# Working Through a Minibinder for Gamma-Glutamylcyclotransferase

The target is gamma-glutamylcyclotransferase from Cerasicoccus, possibly one domain of it.

Target sequence: MLLHAMSSKSQPRVFVYGTLKPGGYYWHRFCEGRVSNILKAKVKGSLFALPLGYPALVTGDGWVQGYLLTLYDEAVLAGFDMLEDYDPDRCSSENEYERVEVSVYFEDGQAAGSAWAYVMELDRVNQQQGVIIANGDWDVDDPDTLPSLC

Starting binder design: MSEKLEGETEEEYKERREREMRKYLNAINQEIQLTIKQQKKIKFKIKKLKGDEDAKKEIEILKKILEILEIIKDIFELLKELVKILYQ

A model of the two together, with the target as the first chain:
């Protein structure tokens, strides 16, 4: 009997921009060894630093830098959902983030297709006193959430 | 706690120690937030199971997990206080 290599699972794609990025605080726990592809990418929106030490993406104009991850399976995505406080069966007002589909672009601006992203409503960002990250690129190496040159 | 480096001024050492302390406190705060999110997920699951007579044992187990998570959260709070003492 000849067995073929079996590919029977959806491999979800997720755009990450915060603690789940390569080198980010949660990369080792949630991503390492569970991701089949990693590409630098960007999405339309604005990025805010939250006082709790992680960022929030608000959809809209502007550019947010990050990575497009291809996850091995839906179990990896369920782990992301837990970390981001998203439950599809829960009222959206009770979730910290919502998981939505976004258009993803390569660094050169070519379309990279759709992927999941975790977004926050601007009202919730404002309630937490979020601070805009003007260059759209959250620094995983500075957990204080503010860009610092000096 | 880190020792003063060769060639480092007292002001540079104090600033580096402050950054080190903030780094540890931020990491601990991340773990506290994750624990709260885990508790929130379990509380929602208990809410969905209420009224199911066959789920009584499952609810009891989930409640014990919530108690354990509360202990874990308390341990992280104590660790924050230890970090503050070490960096005084």
């Amino acid at each position: 009997m000849l067995l073929h290599a079996m590919s029977s699972k959806s491999q979800p794609r997720v755009f990450v921009y915060g603690t789940l990025k390569p080198g980010g605080y949660y990369w080792h726990r949630f991503c390492e060894g569970r991701v089949s592809n990693i590409l630098k990418a960007k999405v339309k929106g604005s990025l805010f630093a939250l006082p709790l030490g992680y960022p929030a993406l608000v959809t809209g104009d502007g550019w947010v830098q990050g990575y497009l991850l291809t996850l091995y399976d839906e179990a990896v995505l369920a782990g992301f959902d837990m970390l981001e406080d998203y439950d599809p069966d829960r009222c959206s007002s009770e979730n910290e983030y919502e998981r939505v589909e976004v258009s993803v672009y390569f660094e050169d601006g070519q379309a990279a297709g759709s992927a999941w992203a975790y977004v926050m409503e601007l009202d919730r960002v404002n309630q937490q006193q979020g601070v805009i990250i003007a260059n759209g690129d959250w620094d995983v190496d500075d957990p204080d959430t503010l860009p610092s040159l000096c | 706690m880190s020792e003063k480096l060769e060639g480092e001024t007292e002001e540079e050492y104090k600033e580096r120690r402050e950054r080190e302390m903030r780094k540890y406190l931020n990491a601990i705060n991340q773990e506290i937030q994750l624990t709260i999110k885990q508790q929130k997920k379990i509380k929602f699951k208990i809410k969905k199971l209420k009224g199911d007579e066959d789920a009584k044992k499952e609810i009891e187990i989930l409640k014990k997990i919530l108690e354990i998570l509360e202990i874990i959260k308390d341990i992280f709070e104590l660790l924050k206080e230890l970090v503050k003492i070490l960096y005084q």

Everything said here about structure and binding comes from computational prediction; nothing was measured.

1. The starting design is the first working design, and every change below falls on the binder's first helix. What happens in the Glu31Tyr/Lys37Arg mutant? It is a far poorer predicted binder, so the starting design stays. Binder Glu31 had hydrogen-bonded to and packed on target Tyr25 and paired with target Arg29. Lys37 had reached the Leu83 backbone, Asp85 and Glu96. Neither new residue settles into a reliable modelled position. Tyr31 has no negative charge to offer Arg29, a likely part of the loss, though the pair doesn't isolate it.

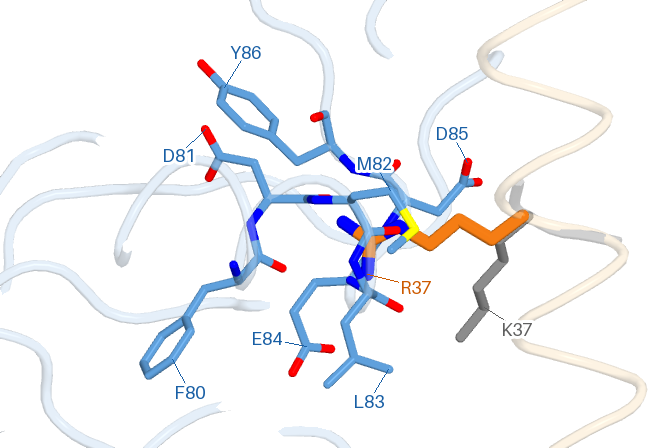
Lys37Arg, with the old side chain gray, the new one orange and target residues blue, including Leu83 and Asp85; the mutant is laid onto the earlier design's pose. In every panel, a dashed line is a polar contact in that particular model; a bond that most other predictions lack is treated as absent in the text.

2. How does the starting design respond to Leu34Phe/Lys37Arg? The mutant is predicted to be beneficial and becomes the working design. Leu34 packed on target Tyr26, Met82 and Leu83; Phe34 trades Tyr26 for Phe30 and keeps the other two. Arg37 keeps the Leu83 backbone hydrogen bond and the Glu96 salt bridge, and adds a hydrogen bond to Tyr54. The larger aromatic ring probably suits this greasy patch, but the two changes share the credit.

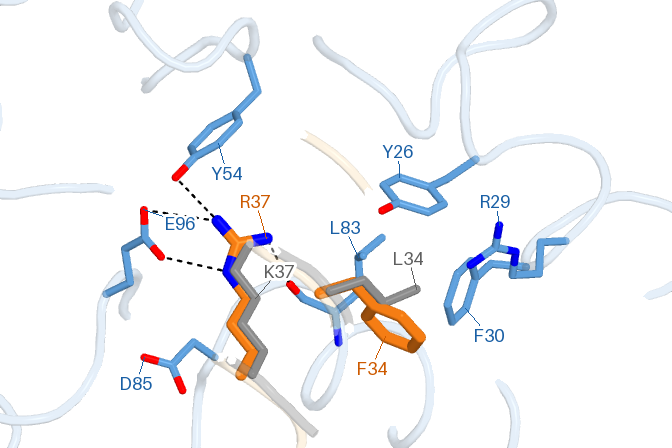
Leu34Phe and Lys37Arg near target residues Phe30, Tyr54, Leu83 and Glu96.

3. Next comes Gln30Leu/Lys41Gln: what should we expect? Predicted affinity is higher, and this mutant is the new working design. Leu30 gives up its predecessor's side-chain hydrogen bond to the Gly53 backbone, but packs on target Thr19, Tyr25, Tyr26 and Tyr54; its own backbone still bonds to Tyr26. Gln41 loses the salt bridge Lys41 made with Asp87, keeps its packing on Met82, and hydrogen-bonds to Asp85 and the Met82 backbone. A nonpolar side chain plausibly fits better among the tyrosines, though Gln41 may contribute too.

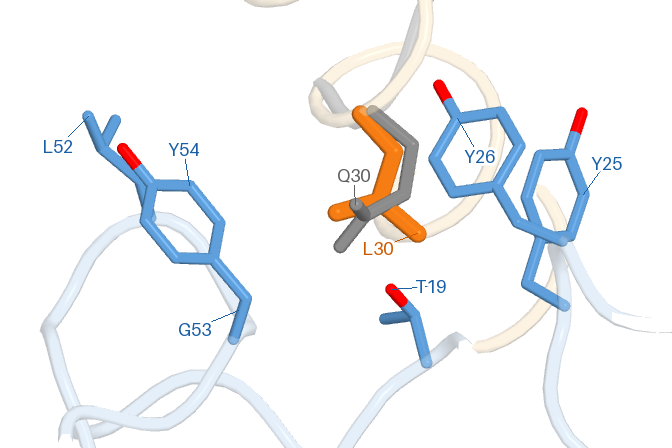
Gln30Leu beside target residues Thr19, Tyr25, Tyr26 and Tyr54.

4. Would tyrosine serve at both of those positions, as Leu30Tyr/Gln41Tyr? This mutant is expected to hurt binding, and the working design stands. Tyr30 keeps Leu30's contacts and even adds Gly53, including a hydrogen bond to its backbone. Tyr41 only packs on Met82, losing both of Gln41's hydrogen bonds. That lost polar pairing may explain the drop, but a poor fit at 30 can't be excluded.

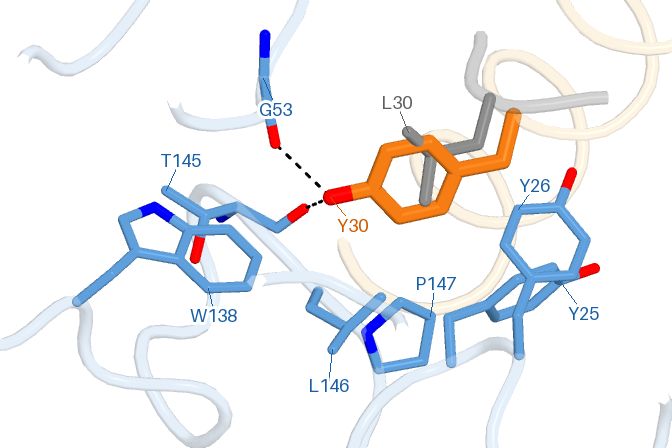
Leu30Tyr near target residues Tyr25, Tyr26, Gly53 and Leu146.

5. What does Arg37Val/Phe44Met do? It is predicted to be strongly deleterious, so the working design is kept. Val37 retains only packing on Asp85; the contacts with Tyr54, Glu96 and the Leu83 backbone vanish. Met44 holds Arg90 but not Asp89, and Lys48 loses its salt bridge with Asp89. Valine has no charge to answer Glu96, which probably matters, although Met44 may share the blame.

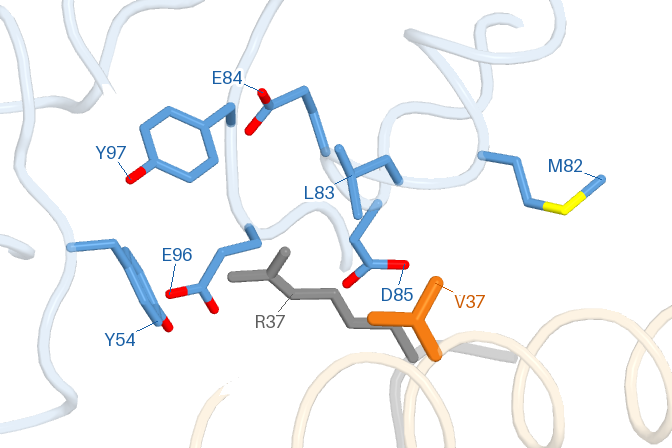
Arg37Val near target residues Tyr54, Leu83, Asp85 and Glu96.

6. How does the Asn26Lys/Glu31Val mutant fare? It is a much poorer predicted binder, and the working design remains. Asn26 made only slight contact with target Pro143 and Leu146, whereas Glu31 held Tyr25 and Arg29. Neither replacement is placed with confidence. Valine can't supply the negative charge facing Arg29, the likelier problem, yet Lys26 isn't cleared.

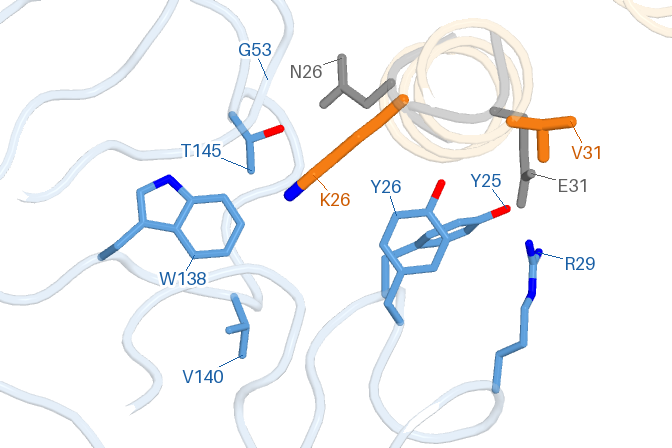
Asn26Lys and Glu31Val near target residues Tyr25, Arg29 and Gly53, with the mutant laid onto the earlier design's pose.

7. And Asn26Glu/Phe34Val? Predicted affinity is lower, and the working design is unchanged. Glu26 gains packing on target Leu146 and Pro147. Val34, however, leaves Phe30, Met82 and Leu83 and packs on Tyr26 instead. The smaller side chain probably fills the greasy patch less well, though the mutant doesn't separate the two effects.

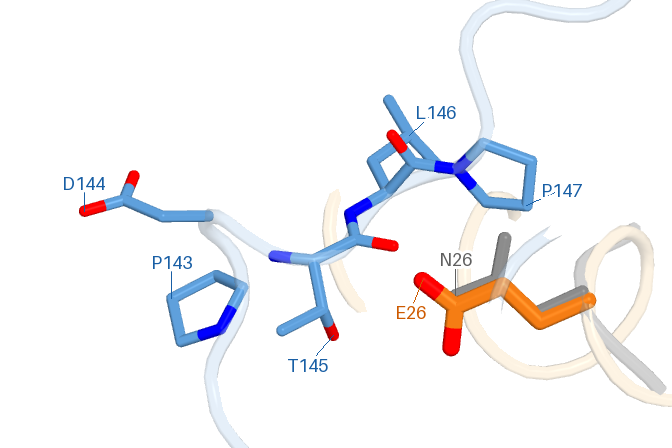
Asn26Glu near target residues Pro143, Asp144, Leu146 and Pro147.

8. What if two tyrosines go in together, Arg22Tyr/Asn26Tyr? The mutant is predicted to be neutral, so it isn't carried forward. Arg22's salt bridge with target Asp144 gives way to Tyr22's packing on Leu146 and hydrogen bond to its backbone. Tyr26 packs on Gly53 and Leu146 and hydrogen-bonds to the Gly53 backbone. Meanwhile Leu30 loses its packing on Thr19 and Tyr54, which may offset these gains.

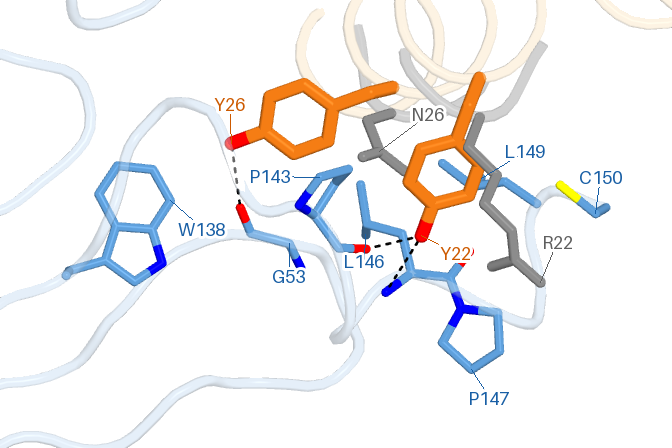
Arg22Tyr and Asn26Tyr near target residues Gly53, Pro143 and Leu146.

9. Does Asn26Ser/Glu31Trp change the picture? Yes, sharply: it is expected to hurt binding a great deal, and the working design stays. Trp31 still hydrogen-bonds to Tyr25 but loses the packing there and the salt bridge with Arg29. Ser26 merely grazes Gly53. Leu30 also lets go of Tyr26, and Phe34 of Phe30. An uncharged side chain facing Arg29 is a plausible cause, with Ser26 a lesser suspect.

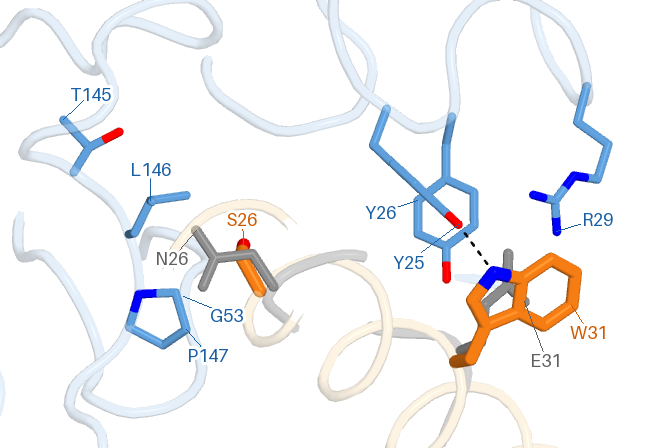
Asn26Ser and Glu31Trp near target residues Tyr25, Arg29 and Gly53.

10. What becomes of the working design with Ala27Ser/Arg37Tyr? It becomes a far poorer predicted binder, and the change isn't kept. Ser27 makes only faint contact with Tyr25, where Ala27 had packed. Tyr37 packs on Phe30, Met82 and Leu83, but loses Arg37's links to Tyr54, Asp85, Glu96 and the Leu83 backbone. New greasy contact apparently doesn't replace the lost charge pairing, though Ser27 could add to the harm.

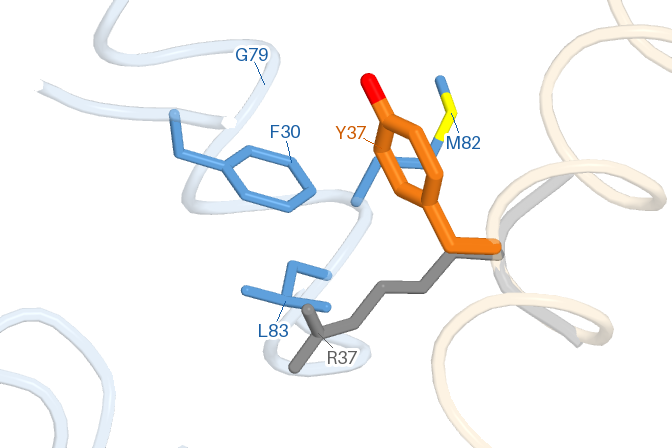
Arg37Tyr near target residues Phe30, Met82 and Leu83, with the old binder laid onto the new pose.

11. How is Arg22Tyr/Phe34Glu predicted to behave? It is strongly deleterious by prediction, and the working design holds. Glu34 gains a salt bridge with Arg29 and packs on Tyr26 and Leu83, but contact with Phe30 and Met82 is gone. Tyr22 swaps Asp144 for packing on Leu149. A charged side chain probably sits badly in a mostly nonpolar patch; Tyr22 was tolerated in mutant 8, so it is the weaker suspect.

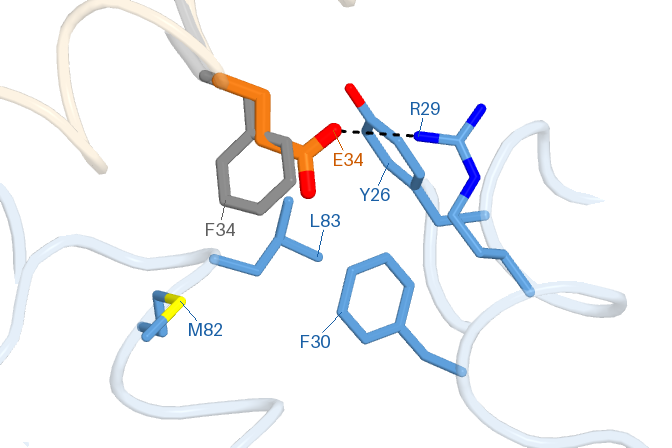
Phe34Glu near target residues Tyr26, Arg29, Phe30, Met82 and Leu83.

12. Suppose the charge at 22 is reversed and the one at 23 removed: Arg22Glu/Lys23Met. The result is predicted to be about even, and the working design stays. Glu22 makes no steady contact, so the salt bridge with target Asp144 disappears. Position 23 touches nothing steadily before or after. The Asp144 pairing therefore seems to add little, unless Met23 hides a cost.

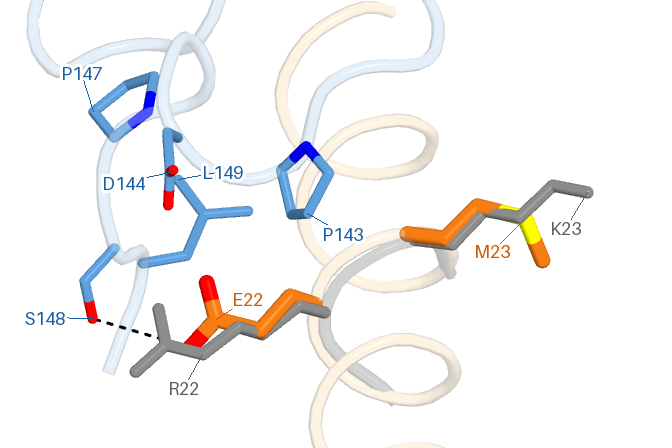
Arg22Glu and Lys23Met near target residues Asp144, Pro147 and Leu149.

13. Is Leu30Val/Phe44Tyr any different from the working design? It is a poorer predicted binder and isn't adopted. Val30 keeps packing on Tyr25 and Tyr26 but loses Thr19, Tyr54 and its backbone hydrogen bond to Tyr26. Tyr44 packs on Arg90 and hydrogen-bonds to the Asp89 backbone, while Lys48 loses Asp89. The shorter valine may fill the tyrosine pocket less fully, but this pair alone can't settle that.

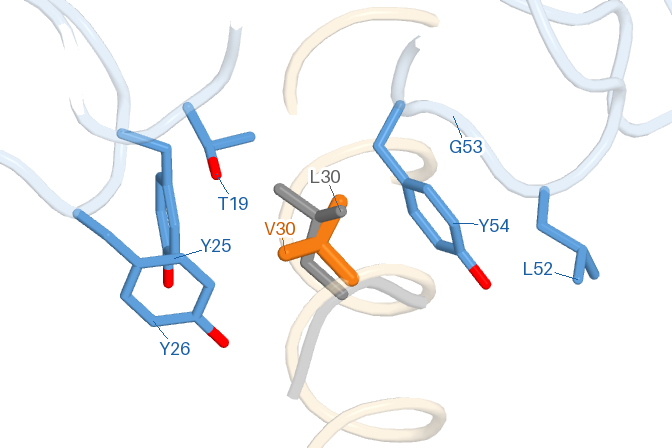
Leu30Val near target residues Thr19, Tyr25, Tyr26 and Tyr54.

14. What does Glu31Met/Gln41Arg bring? Predicted affinity is much lower, and the working design is retained. Met31 still packs on Tyr25 but loses the hydrogen bond there and the salt bridge with Arg29. Arg41 packs on Met82 without Gln41's two hydrogen bonds. Losing the negative charge opposite Arg29 is again a likely factor, with Arg41 possibly contributing.

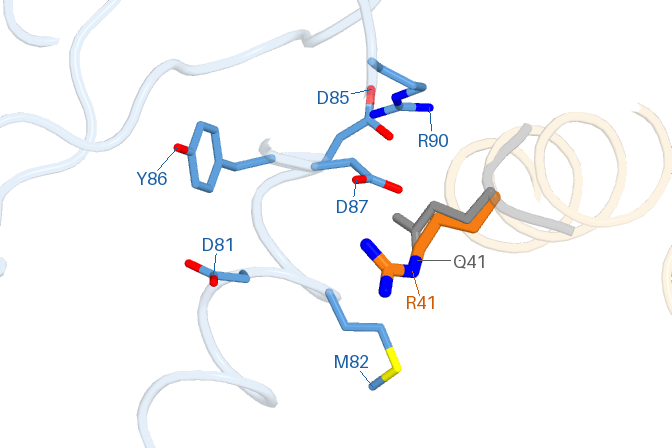
Gln41Arg near target residues Met82, Asp85, Asp87 and Arg90.

15. Try Asn29Asp/Phe44Tyr: up, down or level? Level; the mutant is predicted to be neutral, and the working design remains. Residue 29 only grazes target Leu52 in either form. Tyr44 gives up packing on Asp89 for a hydrogen bond to its backbone, and still packs on Arg90. Both residues are aromatic, which may be why the swap is tolerated.

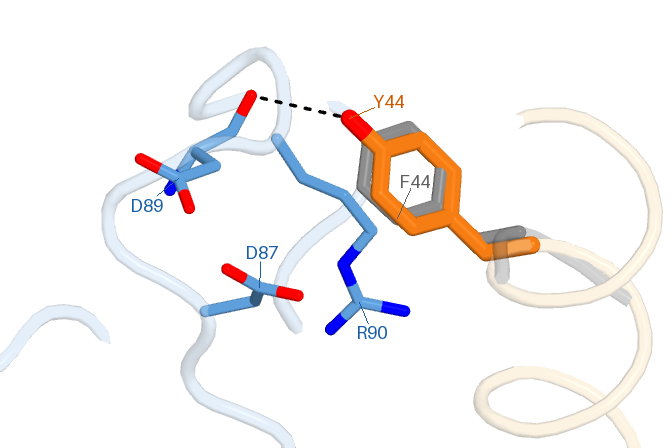
Phe44Tyr near target residues Asp87, Asp89 and Arg90.

16. How much does the size of residue 30 count in Arg19Met/Leu30Ala? The mutant is expected to hurt binding badly, and the working design stays. Ala30 keeps its backbone hydrogen bond to Tyr26 and packing on Tyr25 and Tyr26, but loses Thr19 and Tyr54. Residue 19 makes only marginal contact either way. The smaller side chain is the likelier cause, though not an isolated one.

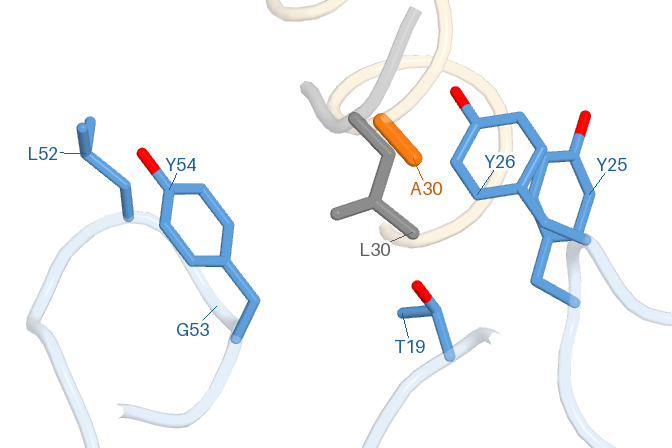
Leu30Ala near target residues Thr19, Tyr25, Tyr26 and Tyr54.

17. Can a large aromatic at 26 be paired with a charge at 44, as Asn26Trp/Phe44Asp? The mutant is predicted to be no better and no worse, so the working design is kept. Trp26 gains broad packing, including Tyr25, Trp138, Val140 and Leu146, plus a hydrogen bond to the Gly53 backbone. Asp44 forms a salt bridge with Arg90, but Lys48 loses Asp89. The contacts don't show why so much new packing brings no gain.

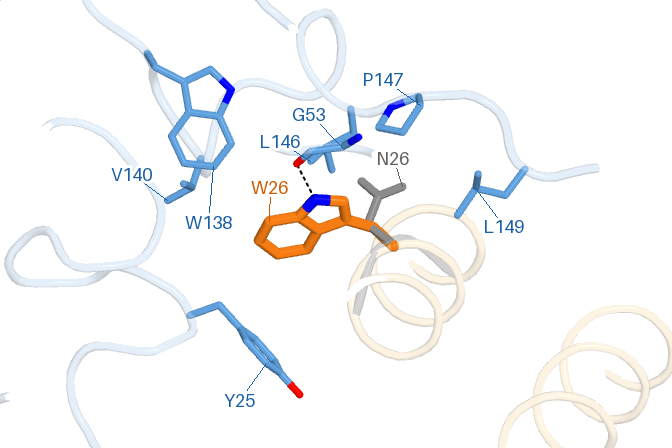
Asn26Trp near target residues Tyr25, Gly53, Trp138, Val140 and Leu146.

18. Finally, what of Gln33Arg/Lys48Ser? It is a poorer predicted binder, and the working design stands. Arg33 keeps packing on Leu52 and Tyr54, and adds a hydrogen bond to Tyr54 and a salt bridge with Glu96. Ser48 loses Lys48's salt bridge with Asp89, and Gln41 loses its hydrogen bond to Asp85. Those losses may outweigh the gains, but the contacts leave the balance unclear.

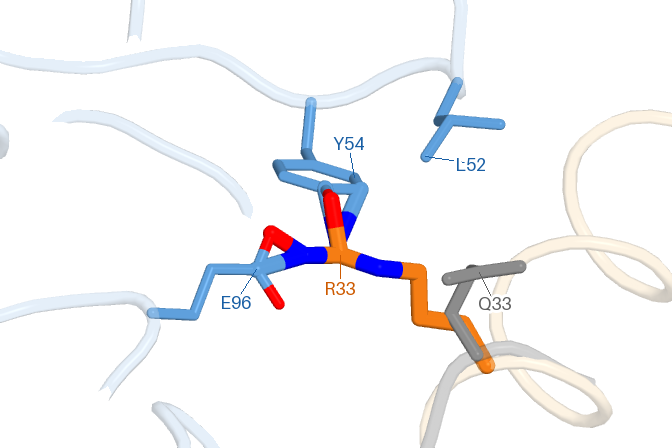
Gln33Arg near target residues Leu52, Tyr54 and Glu96.

The overall best is thus the mutant from question 3, which carries Gln30Leu, Leu34Phe, Lys37Arg and Lys41Gln and is a far better predicted binder than the starting design.

Final design: MSEKLEGETEEEYKERREREMRKYLNAINLEIQFTIRQQKQIKFKIKKLKGDEDAKKEIEILKKILEILEIIKDIFELLKELVKILYQ

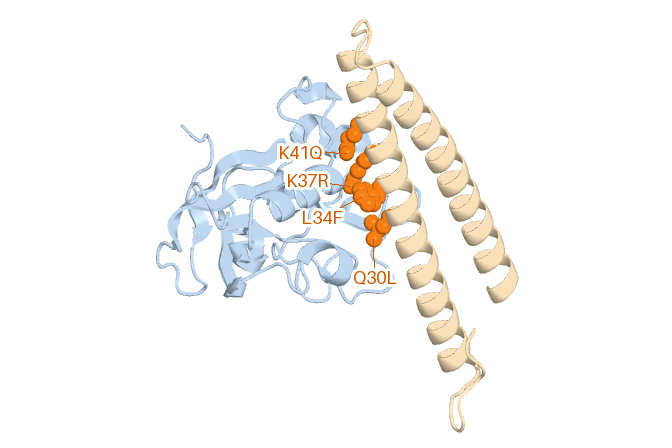
The whole final complex, with the target pale blue, the binder pale orange and the side chains that differ from the start shown as orange spheres.

What does this target want from a binder? The predictions favor a helix whose middle mixes greasy and charged side chains. At position 30 they favor leucine among target Thr19, Tyr25, Tyr26 and Tyr54; mutants with tyrosine, valine or alanine there all fare worse. At 34 they favor phenylalanine against Phe30, Met82 and Leu83, and valine or glutamate is best avoided. At 31 they favor glutamate, facing Tyr25 and Arg29: every mutant that replaces it, with tyrosine, valine, tryptophan or methionine, is far worse. At 37 they favor arginine, which reaches Tyr54 and Glu96, over valine or tyrosine. At 41 glutamine, near Met82 and Asp85, looks preferable to tyrosine or arginine.

Other positions appear more forgiving. Residue 22 accepts tyrosine or glutamate, 26 accepts tyrosine or tryptophan, and 44 accepts tyrosine or aspartate, each in at least one neutral mutant. Extra contact at these places brings no predicted gain. Since every mutant carries two changes, these are leanings, not proofs, and single changes would test them best.